Student: How does a small helical binder grip a surface where aromatic and aliphatic side chains lie among charges, amides and exposed backbone? That is the problem posed by this LuxR family transcriptional regulator from Enterobacteriaceae.

Target sequence: MLTIQVLYTDYKVKITLDVPDDITSTESLILKMLMQGMTVKDIAKTRCRSVKTISYQKAQIYQKLGIRNDVTFWLDLQLKYKCIIQEASSEKQYSPPNLISSNSVG

Starting minibinder, 86 residues: SEEAIVRRLIPELKPIARKIYEAAPPSRFPPALLRVVIEIRKAAFKNKVSPENTRRILQAIADFANENFDKKAHEAEAEDVRRGNQ

Predicted starting complex, target first:
Amino acid sequence: MLTIQVLYTDYKVKITLDVPDDITSTESLILKMLMQGMTVKDIAKTRCRSVKTISYQKAQIYQKLGIRNDVTFWLDLQLKYKCIIQEASSEKQYSPPNLISSNSVG
Amino acid sequence: SEEAIVRRLIPELKPIARKIYEAAPPSRFPPALLRVVIEIRKAAFKNKVSPENTRRILQAIADFANENFDKKAHEAEAEDVRRGNQ
């Protein structure tokens, strides 16, 4: 399992997501950008790659993770993988998730 | 039992999800969808719903969202116009 952590500043949450090992480090970076609402065009600019390359990588990520489409993006991830949602700036923006407590191992 | 809670929460959460989807343009669906998940998990936690039953609620809301928001986007027949080559 590969652990991905994302800060979602609009809601002040940190997401810790465990995905299969065949998600590469480049794919995990692109996945994080998609999670923050960046379009394929935005990501292509940021990574200095063609839109075609980023679109292909997005399709591979969705296929590997079983994400059906943009509408079900987060819901499919929550249903298929361990996902911990935590407050990023304060301990009590909302109650902690029941699924997995955050656990730090050095 | 939690079954009664699950059956109550799903219809309560559908209009909440609808408001989130309607307030955000499609380019903002990843942020809006996260908020949908957060609202579902918050309601489930408040009502002491187990993780397994929380996933049932998530699944019901995912099906609702797919039927109501992705289906209308597909009325433009984008998939029928250009199918991917193998």
């Amino acid at each position: 399992m590969l652990t991905i952590q994302v800060l979602y500043t609009d809601y002040k949450v940190k997401i810790t997501l465990d995905v299969p090992d065949d998600i590469t480090s480049t794919e995990s970076l692109i996945l994080k950008m998609l999670m923050q609402g960046m379009t394929v065009k935005d990501i292509a600019k940021t990574r200095c790659r063609s839109v075609k390359t980023i679109s292909y990588q997005k399709a591979q990520i969705y296929q590997k993770l079983g994400i059906r489409n943009d509408v079900t993006f987060w819901l499919d991830l929550q249903l298929k993988y361990k996902c911990i949602i935590q407050e990023a700036s304060s301990e009590k923006q909302y109650s902690p998730p029941n699924l997995i407590s955050s656990n730090s191992v050095g | 039992s939690e079954e009664a809670i699950v059956r109550r929460l799903i219809p309560e959460l559908k209009p909440i999800a609808r408001k989130i989807y309607e307030a955000a343009p499609p380019s903002r669906f990843p942020p809006a969808l996260l908020r949908v998940v957060i609202e579902i998990r918050k309601a489930a936690f408040k009502n002491k719903v187990s993780p397994e039953n929380t996933r049932r609620i998530l699944q019901a809301i995912a099906d609702f969202a797919n039927e109501n928001f992705d289906k209308k986007a597909h009325e433009a027949e984008a998939e029928d116009v250009r199918r991917g080559n193998q």

Tutor: It has to cover nonpolar surface while leaving polar groups access to a partner or to water. All the structures and binding outcomes here come from computation, not measurement. Each trial makes swaps in the parent, the best binder so far, and is compared with it.

Student: The first trial is K42F. On the binder's second helix, K42 only grazes target Y94. What does a ring do there?

Tutor: It is predicted to be neutral, so the parent stays. F42 finds no lasting partner, which suggests that this position lies at the margin of the interface.

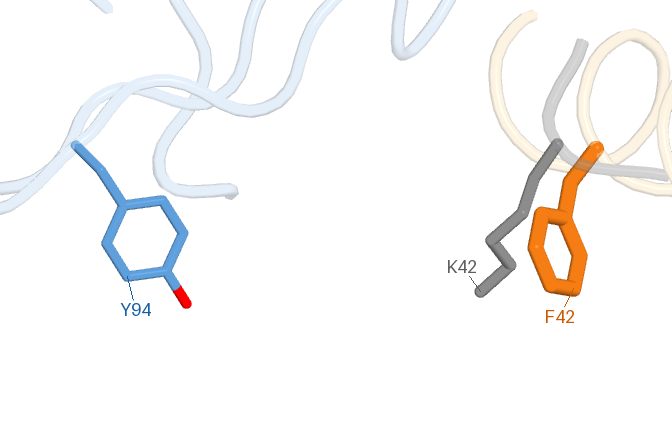
K42F beside target Y94, with the old side chain gray, the new one orange and target residues blue. Here and below, any dashes link polar atoms that lie close in one sampled model; the text goes by what most predictions agree on, which may be fewer bonds.

Student: What about Y21F/F45W? Y21, on the first helix, touches target V71 and hydrogen-bonds to its backbone, while F45, on the second, rests on target S95.

Tutor: Predicted binding is reduced. F21 still meets V71 but has no hydroxyl for the hydrogen bond, and W45 lies against target P97 instead. Either change could be responsible.

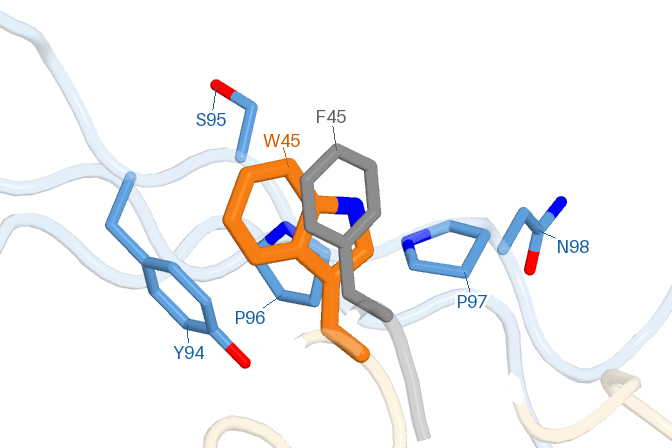
F45W beside the target stretch from Y94 to N98.

Student: On the third helix, Q59 touches target L79 and A62 touches target L75. How does Q59G/A62M fare?

Tutor: It ranks lower. M62 reaches target R68, T72, L75 and L79, but G59 loses its contact, and binder Y21 its hydrogen bond. Glycine may loosen the helix, or methionine may crowd a close fit.

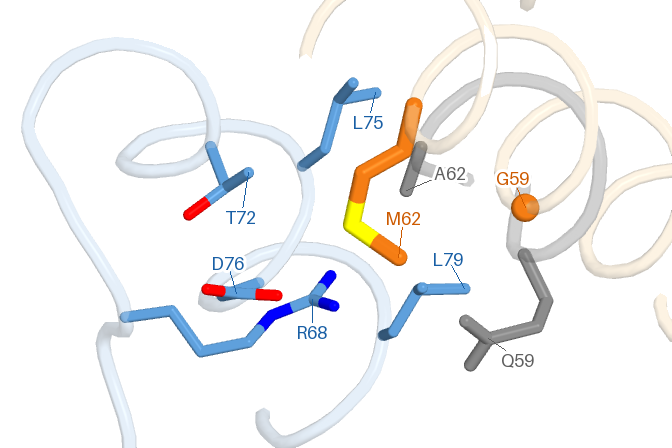
Q59G/A62M with target R68, T72, L75 and L79.

Student: And I40W/R41D? I40 brushes target L75, while R41 hydrogen-bonds to target Q78 and lies against I85 and L99.

Tutor: The pair is predicted to destabilize the complex. W40 finds target I100 and D41 meets target N98, but the arginine's contacts are gone. Aspartate is probably too short to replace them, though the bulky tryptophan may share the blame.

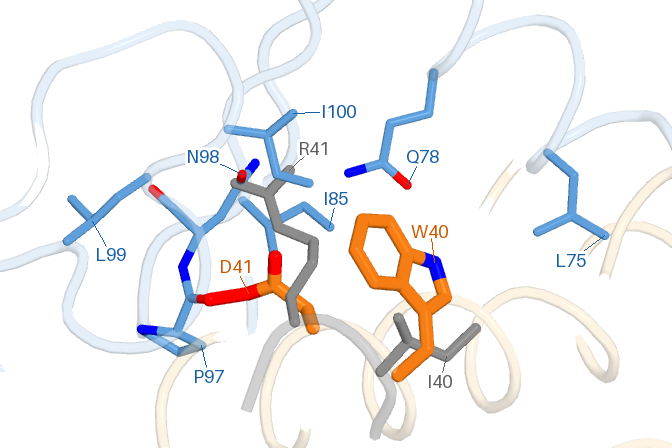
I40W/R41D among target L75, Q78, I85, N98, L99 and I100.

Student: Binder L34, on the second helix, nestles among target Y8, Y11, I15 and W74. What happens with L34K?

Tutor: This swap is predicted to be deleterious. Lysine keeps the aromatic neighbors but loses I15. The pocket likely prefers a branched hydrocarbon to a charge that is costly to remove from water.

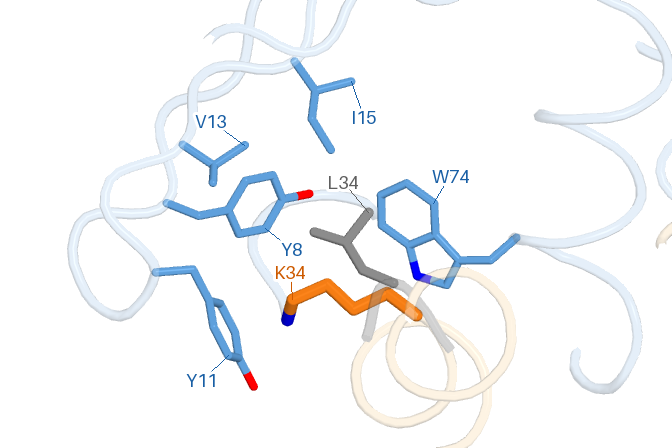
L34K among target Y8, Y11, I15 and W74.

Student: Next is P31M/P51F. P31 touches target G37 and makes a backbone hydrogen bond to Y11, while P51 skims target L99.

Tutor: The variant ranks below the parent. M31 keeps those interactions and adds packing against target Y8 and Y11, and F51 settles on L99. These contacts don't explain the loss, though the prolines may help shape the binder's backbone.

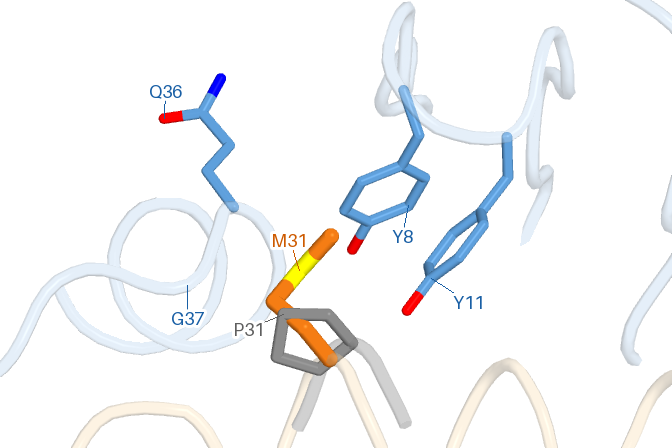
P31M with target Y8, Y11, Q36 and G37.

Student: F69, on the third helix, leans on target V71. What does F69K do?

Tutor: It is predicted to stabilize the complex, and this variant becomes the parent. K69 keeps V71 and also touches target N69, although binder Y21 and D70 lose their hydrogen bonds. Lysine plausibly suits this polar rim, offering a carbon chain for packing and a charged tip that can stay wet.

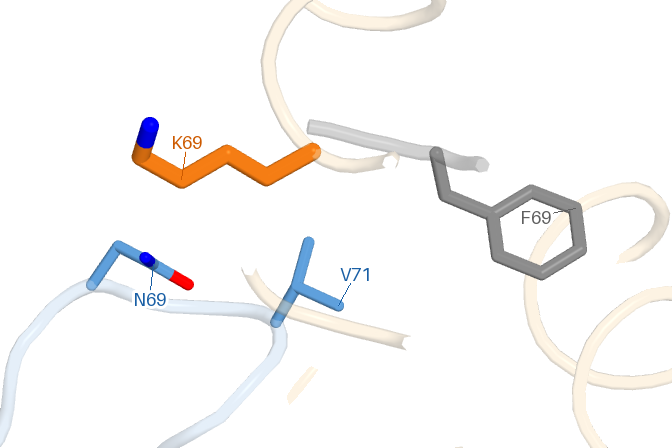
F69K beside target N69 and V71.

Student: How about P30I/A65R? P30 sits against target F73, with a backbone hydrogen bond to W74. A65 is in glancing contact with target V71, T72 and L75.

Tutor: Predicted binding is sharply reduced. I30 retains proline's contacts and adds the target's L34, while R65 makes only faint contact. Arginine may fit poorly beside that largely nonpolar patch, but this trial doesn't separate the swaps.

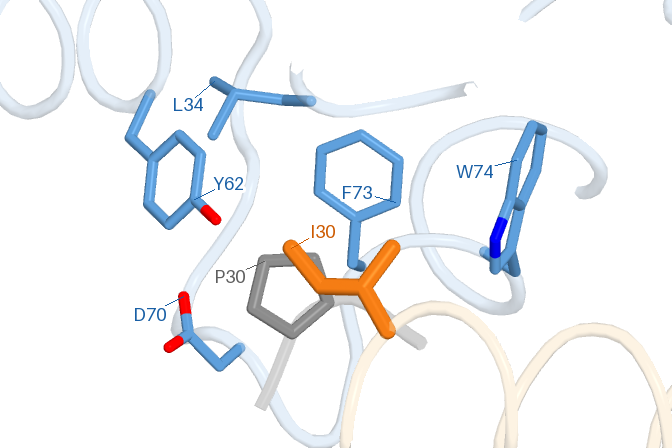
P30I with target L34, F73 and W74.

Student: In this parent, I38 touches target Y11 and V13, and Q59 still meets target L79. What of I38V/Q59Y?

Tutor: It ranks lower. Y59 stays on L79, but V38 loses isoleucine's partners, and binder L34 slips off Y11. Thinner packing there may outweigh a new salt bridge from binder K42 to target E87.

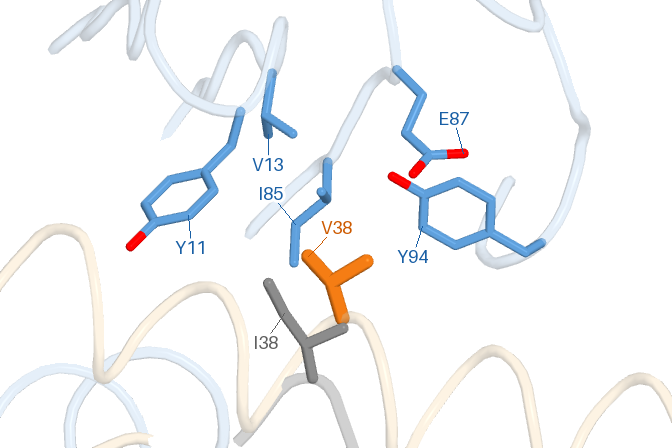
I38V with target Y11, V13, I85 and E87.

Student: P31M/V37H revisits the proline by target Y11 and G37, and changes a valine lying against target W74, L75 and Q78. What is the outcome?

Tutor: The pair is predicted to be strongly deleterious. M31 touches target Y8 and Y11 but leaves G37. H37 hydrogen-bonds to Q78 and reaches target I85, yet loses L75. A polar ring may be a poor substitute for compact valine, although P31M is never tested alone.

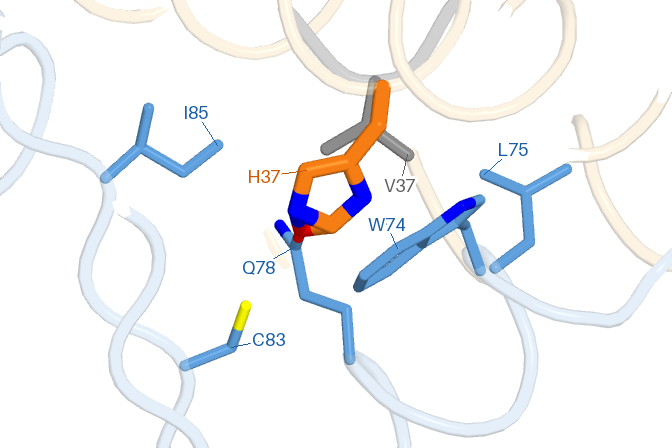
V37H among target W74, L75, Q78 and I85.

Student: And R35E/Q59I, where R35 rests on target Y11 and Q59 on target L79?

Tutor: Predicted binding is reduced. Both new residues keep those partners, while binder L34 again loses Y11. That loss or the charge reversal might matter, but the contacts give no clear cause.

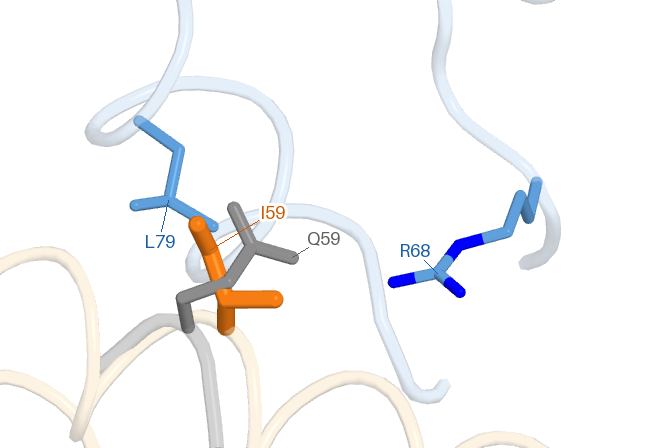
Q59I with target R68 and L79.

Student: On the second helix, L33 touches target V71, and V36 hardly reaches target L75. How does L33S/V36M do?

Tutor: It ranks far higher, and both swaps join the parent. S33 sits against target W74 and hydrogen-bonds to its backbone, while binder P30 gives up its own bond to that residue. M36 reaches L75. A small hydroxyl may satisfy the backbone while a longer side chain covers the leucine, but neither swap can be credited separately.

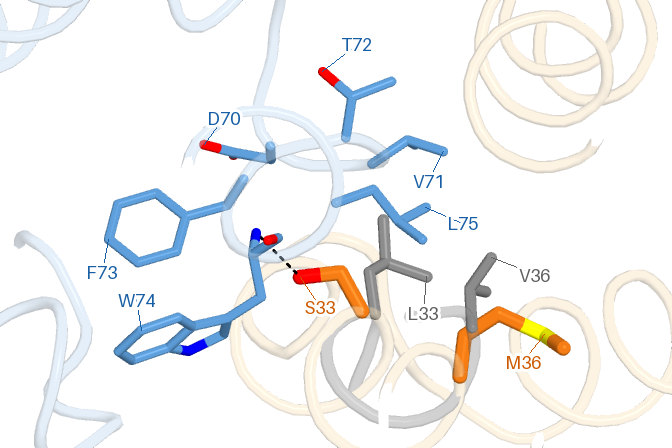
L33S/V36M along the target stretch from D70 to L75.

Student: What about V37K/L58V? V37 lies against target W74, L75 and Q78, and L58 against target Q78 and L79.

Tutor: This is predicted to destabilize the complex greatly. No reliable bound arrangement emerges, so there are no new contacts to read. Burying a charge at position 37 is a plausible cause, and shortening L58 could add to it.

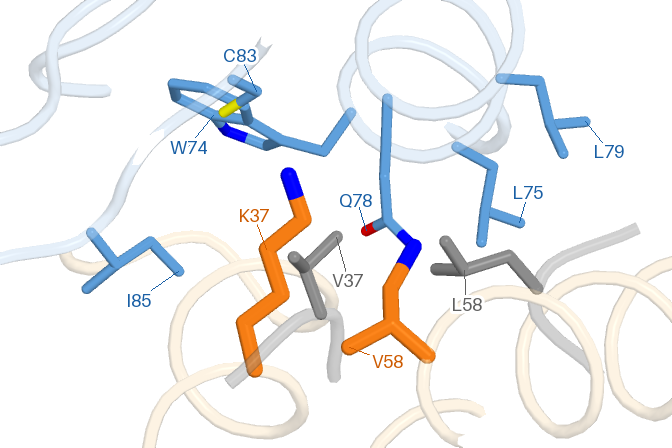
V37K/L58V with target W74, L75, Q78 and L79.

Student: Binder L34 now touches target Y8, I15 and W74, and R41 touches target I85 and I100. What follows from L34Y/R41F?

Tutor: The variant ranks far lower, and its placement on the target is uncertain. Tyrosine may overfill the pocket that leucine occupies, though an effect of F41 can't be excluded.

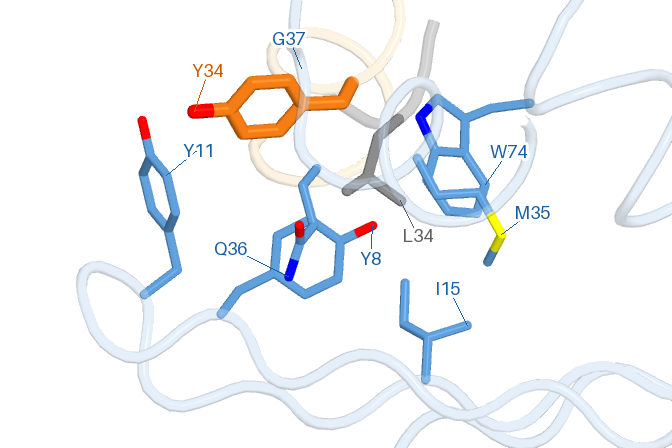
L34Y among target Y8, Y11, I15 and W74.

Student: R41L/D70G changes that same arginine by target I85 and I100, along with binder D70, which now has no regular partner. How does it compare?

Tutor: It is predicted to be beneficial, and both swaps carry forward. L41 touches target V105, and G70 stays unengaged. Leucine may suit these nonpolar surroundings better than a charged residue does, but removing the aspartate could also contribute.

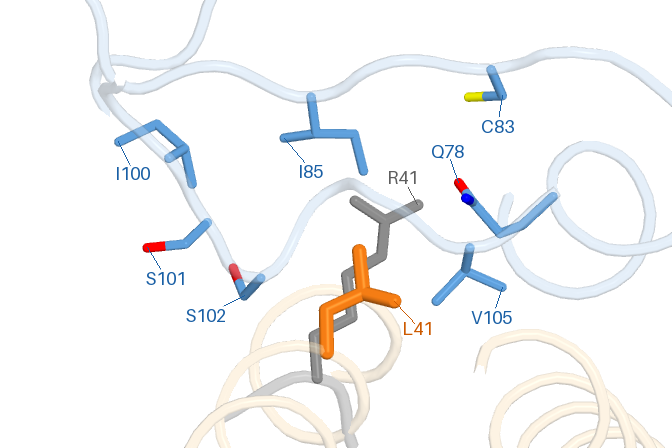
R41L with target Q78, I85, I100 and V105.

Student: D80, farther along the third helix, has no persistent contact with the target. Does D80V matter?

Tutor: Predicted binding is essentially unchanged, and the parent stays. V80 makes no lasting contact either, so the position is probably too remote to count.

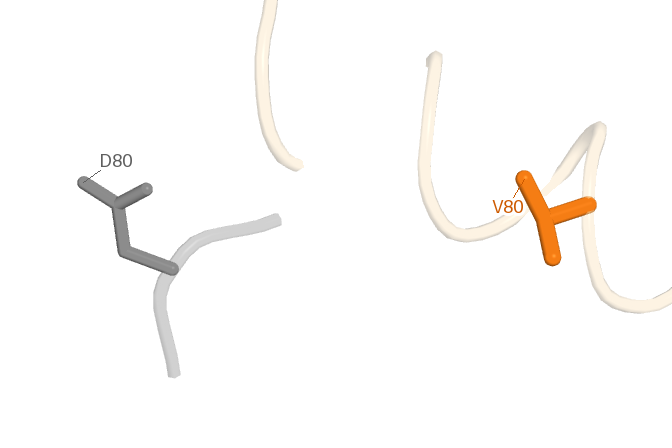
D80V, with the old binder laid onto the new pose and no target residue near enough to draw.

Student: And P30I/N66D? Here P30 touches target D70 and F73, while N66 touches target R68 and T72 and hydrogen-bonds to N69.

Tutor: The pair is predicted to be neutral and isn't kept. I30 adds the target's L34, and D66 keeps the N69 bond and forms a salt bridge with R68, but leaves T72. That casts suspicion on A65R in the earlier P30I trial, although the parent differs and these two swaps might offset each other.

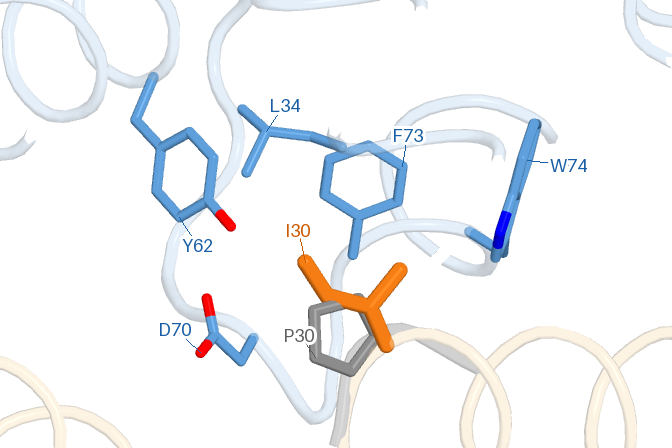
P30I with target L34, D70, F73 and W74.

Student: What does Y21W/T54M do? In this parent Y21 touches target V71 and again hydrogen-bonds to its backbone, while T54 has no stable contact.

Tutor: Predicted binding is greatly reduced, with no trustworthy model of the complex. Losing the hydrogen bond seems insufficient, since F69K ranks higher without it. Tryptophan's bulk, or an effect of M54 on the fold, may be the cause.

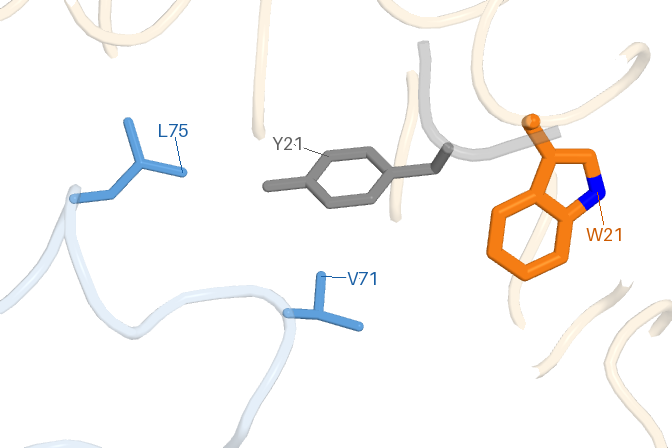
Y21W near target V71 and L75, with the variant laid onto the earlier design's pose.

Student: Which design is best overall?

Tutor: The one carrying L33S/V36M/R41L/F69K/D70G. It ranks far higher than the start, and its interface is predicted with confidence.

Final sequence: SEEAIVRRLIPELKPIARKIYEAAPPSRFPPASLRMVIEILKAAFKNKVSPENTRRILQAIADFANENKGKKAHEAEAEDVRRGNQ

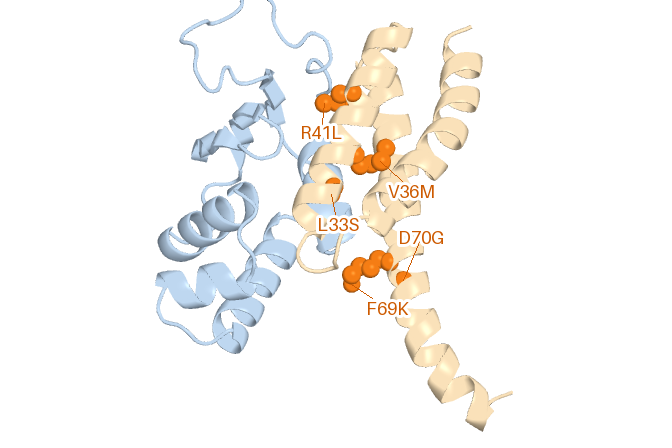
The whole final complex, with the target pale blue, the binder pale orange and side chains that differ from the start as orange spheres.

Student: So what does this target want from a binder?

Tutor: The predictions favor an aliphatic core on the binder's second helix: leucine at 34 among target Y8, Y11, I15 and W74, valine at 37 against W74, L75 and Q78, and isoleucine at 38 on Y11. From the third helix, L58, Q59 and a small A62 cover target L79 and L75.

Beside that core, they favor serine at 33, bonded to the backbone of target W74, together with methionine at 36, whose contact with L75 comes and goes between models. Leucine at 41 is likewise favored as a pair with glycine at 70. The rim is more polar, with binder Y21 and K69 on target V71, N66 bonded to target N69, and R28 and D63 in salt bridges with target D10 and R68, respectively.

The predictions argue against lysine at 34. Less certainly, because those swaps come in pairs, they disfavor larger rings at 21 and 34, polar or charged side chains at 37, aspartate at 41 and arginine at 65. Extra contacts alone don't raise the ranking, so choose each side chain to match the size and polarity of the patch it faces.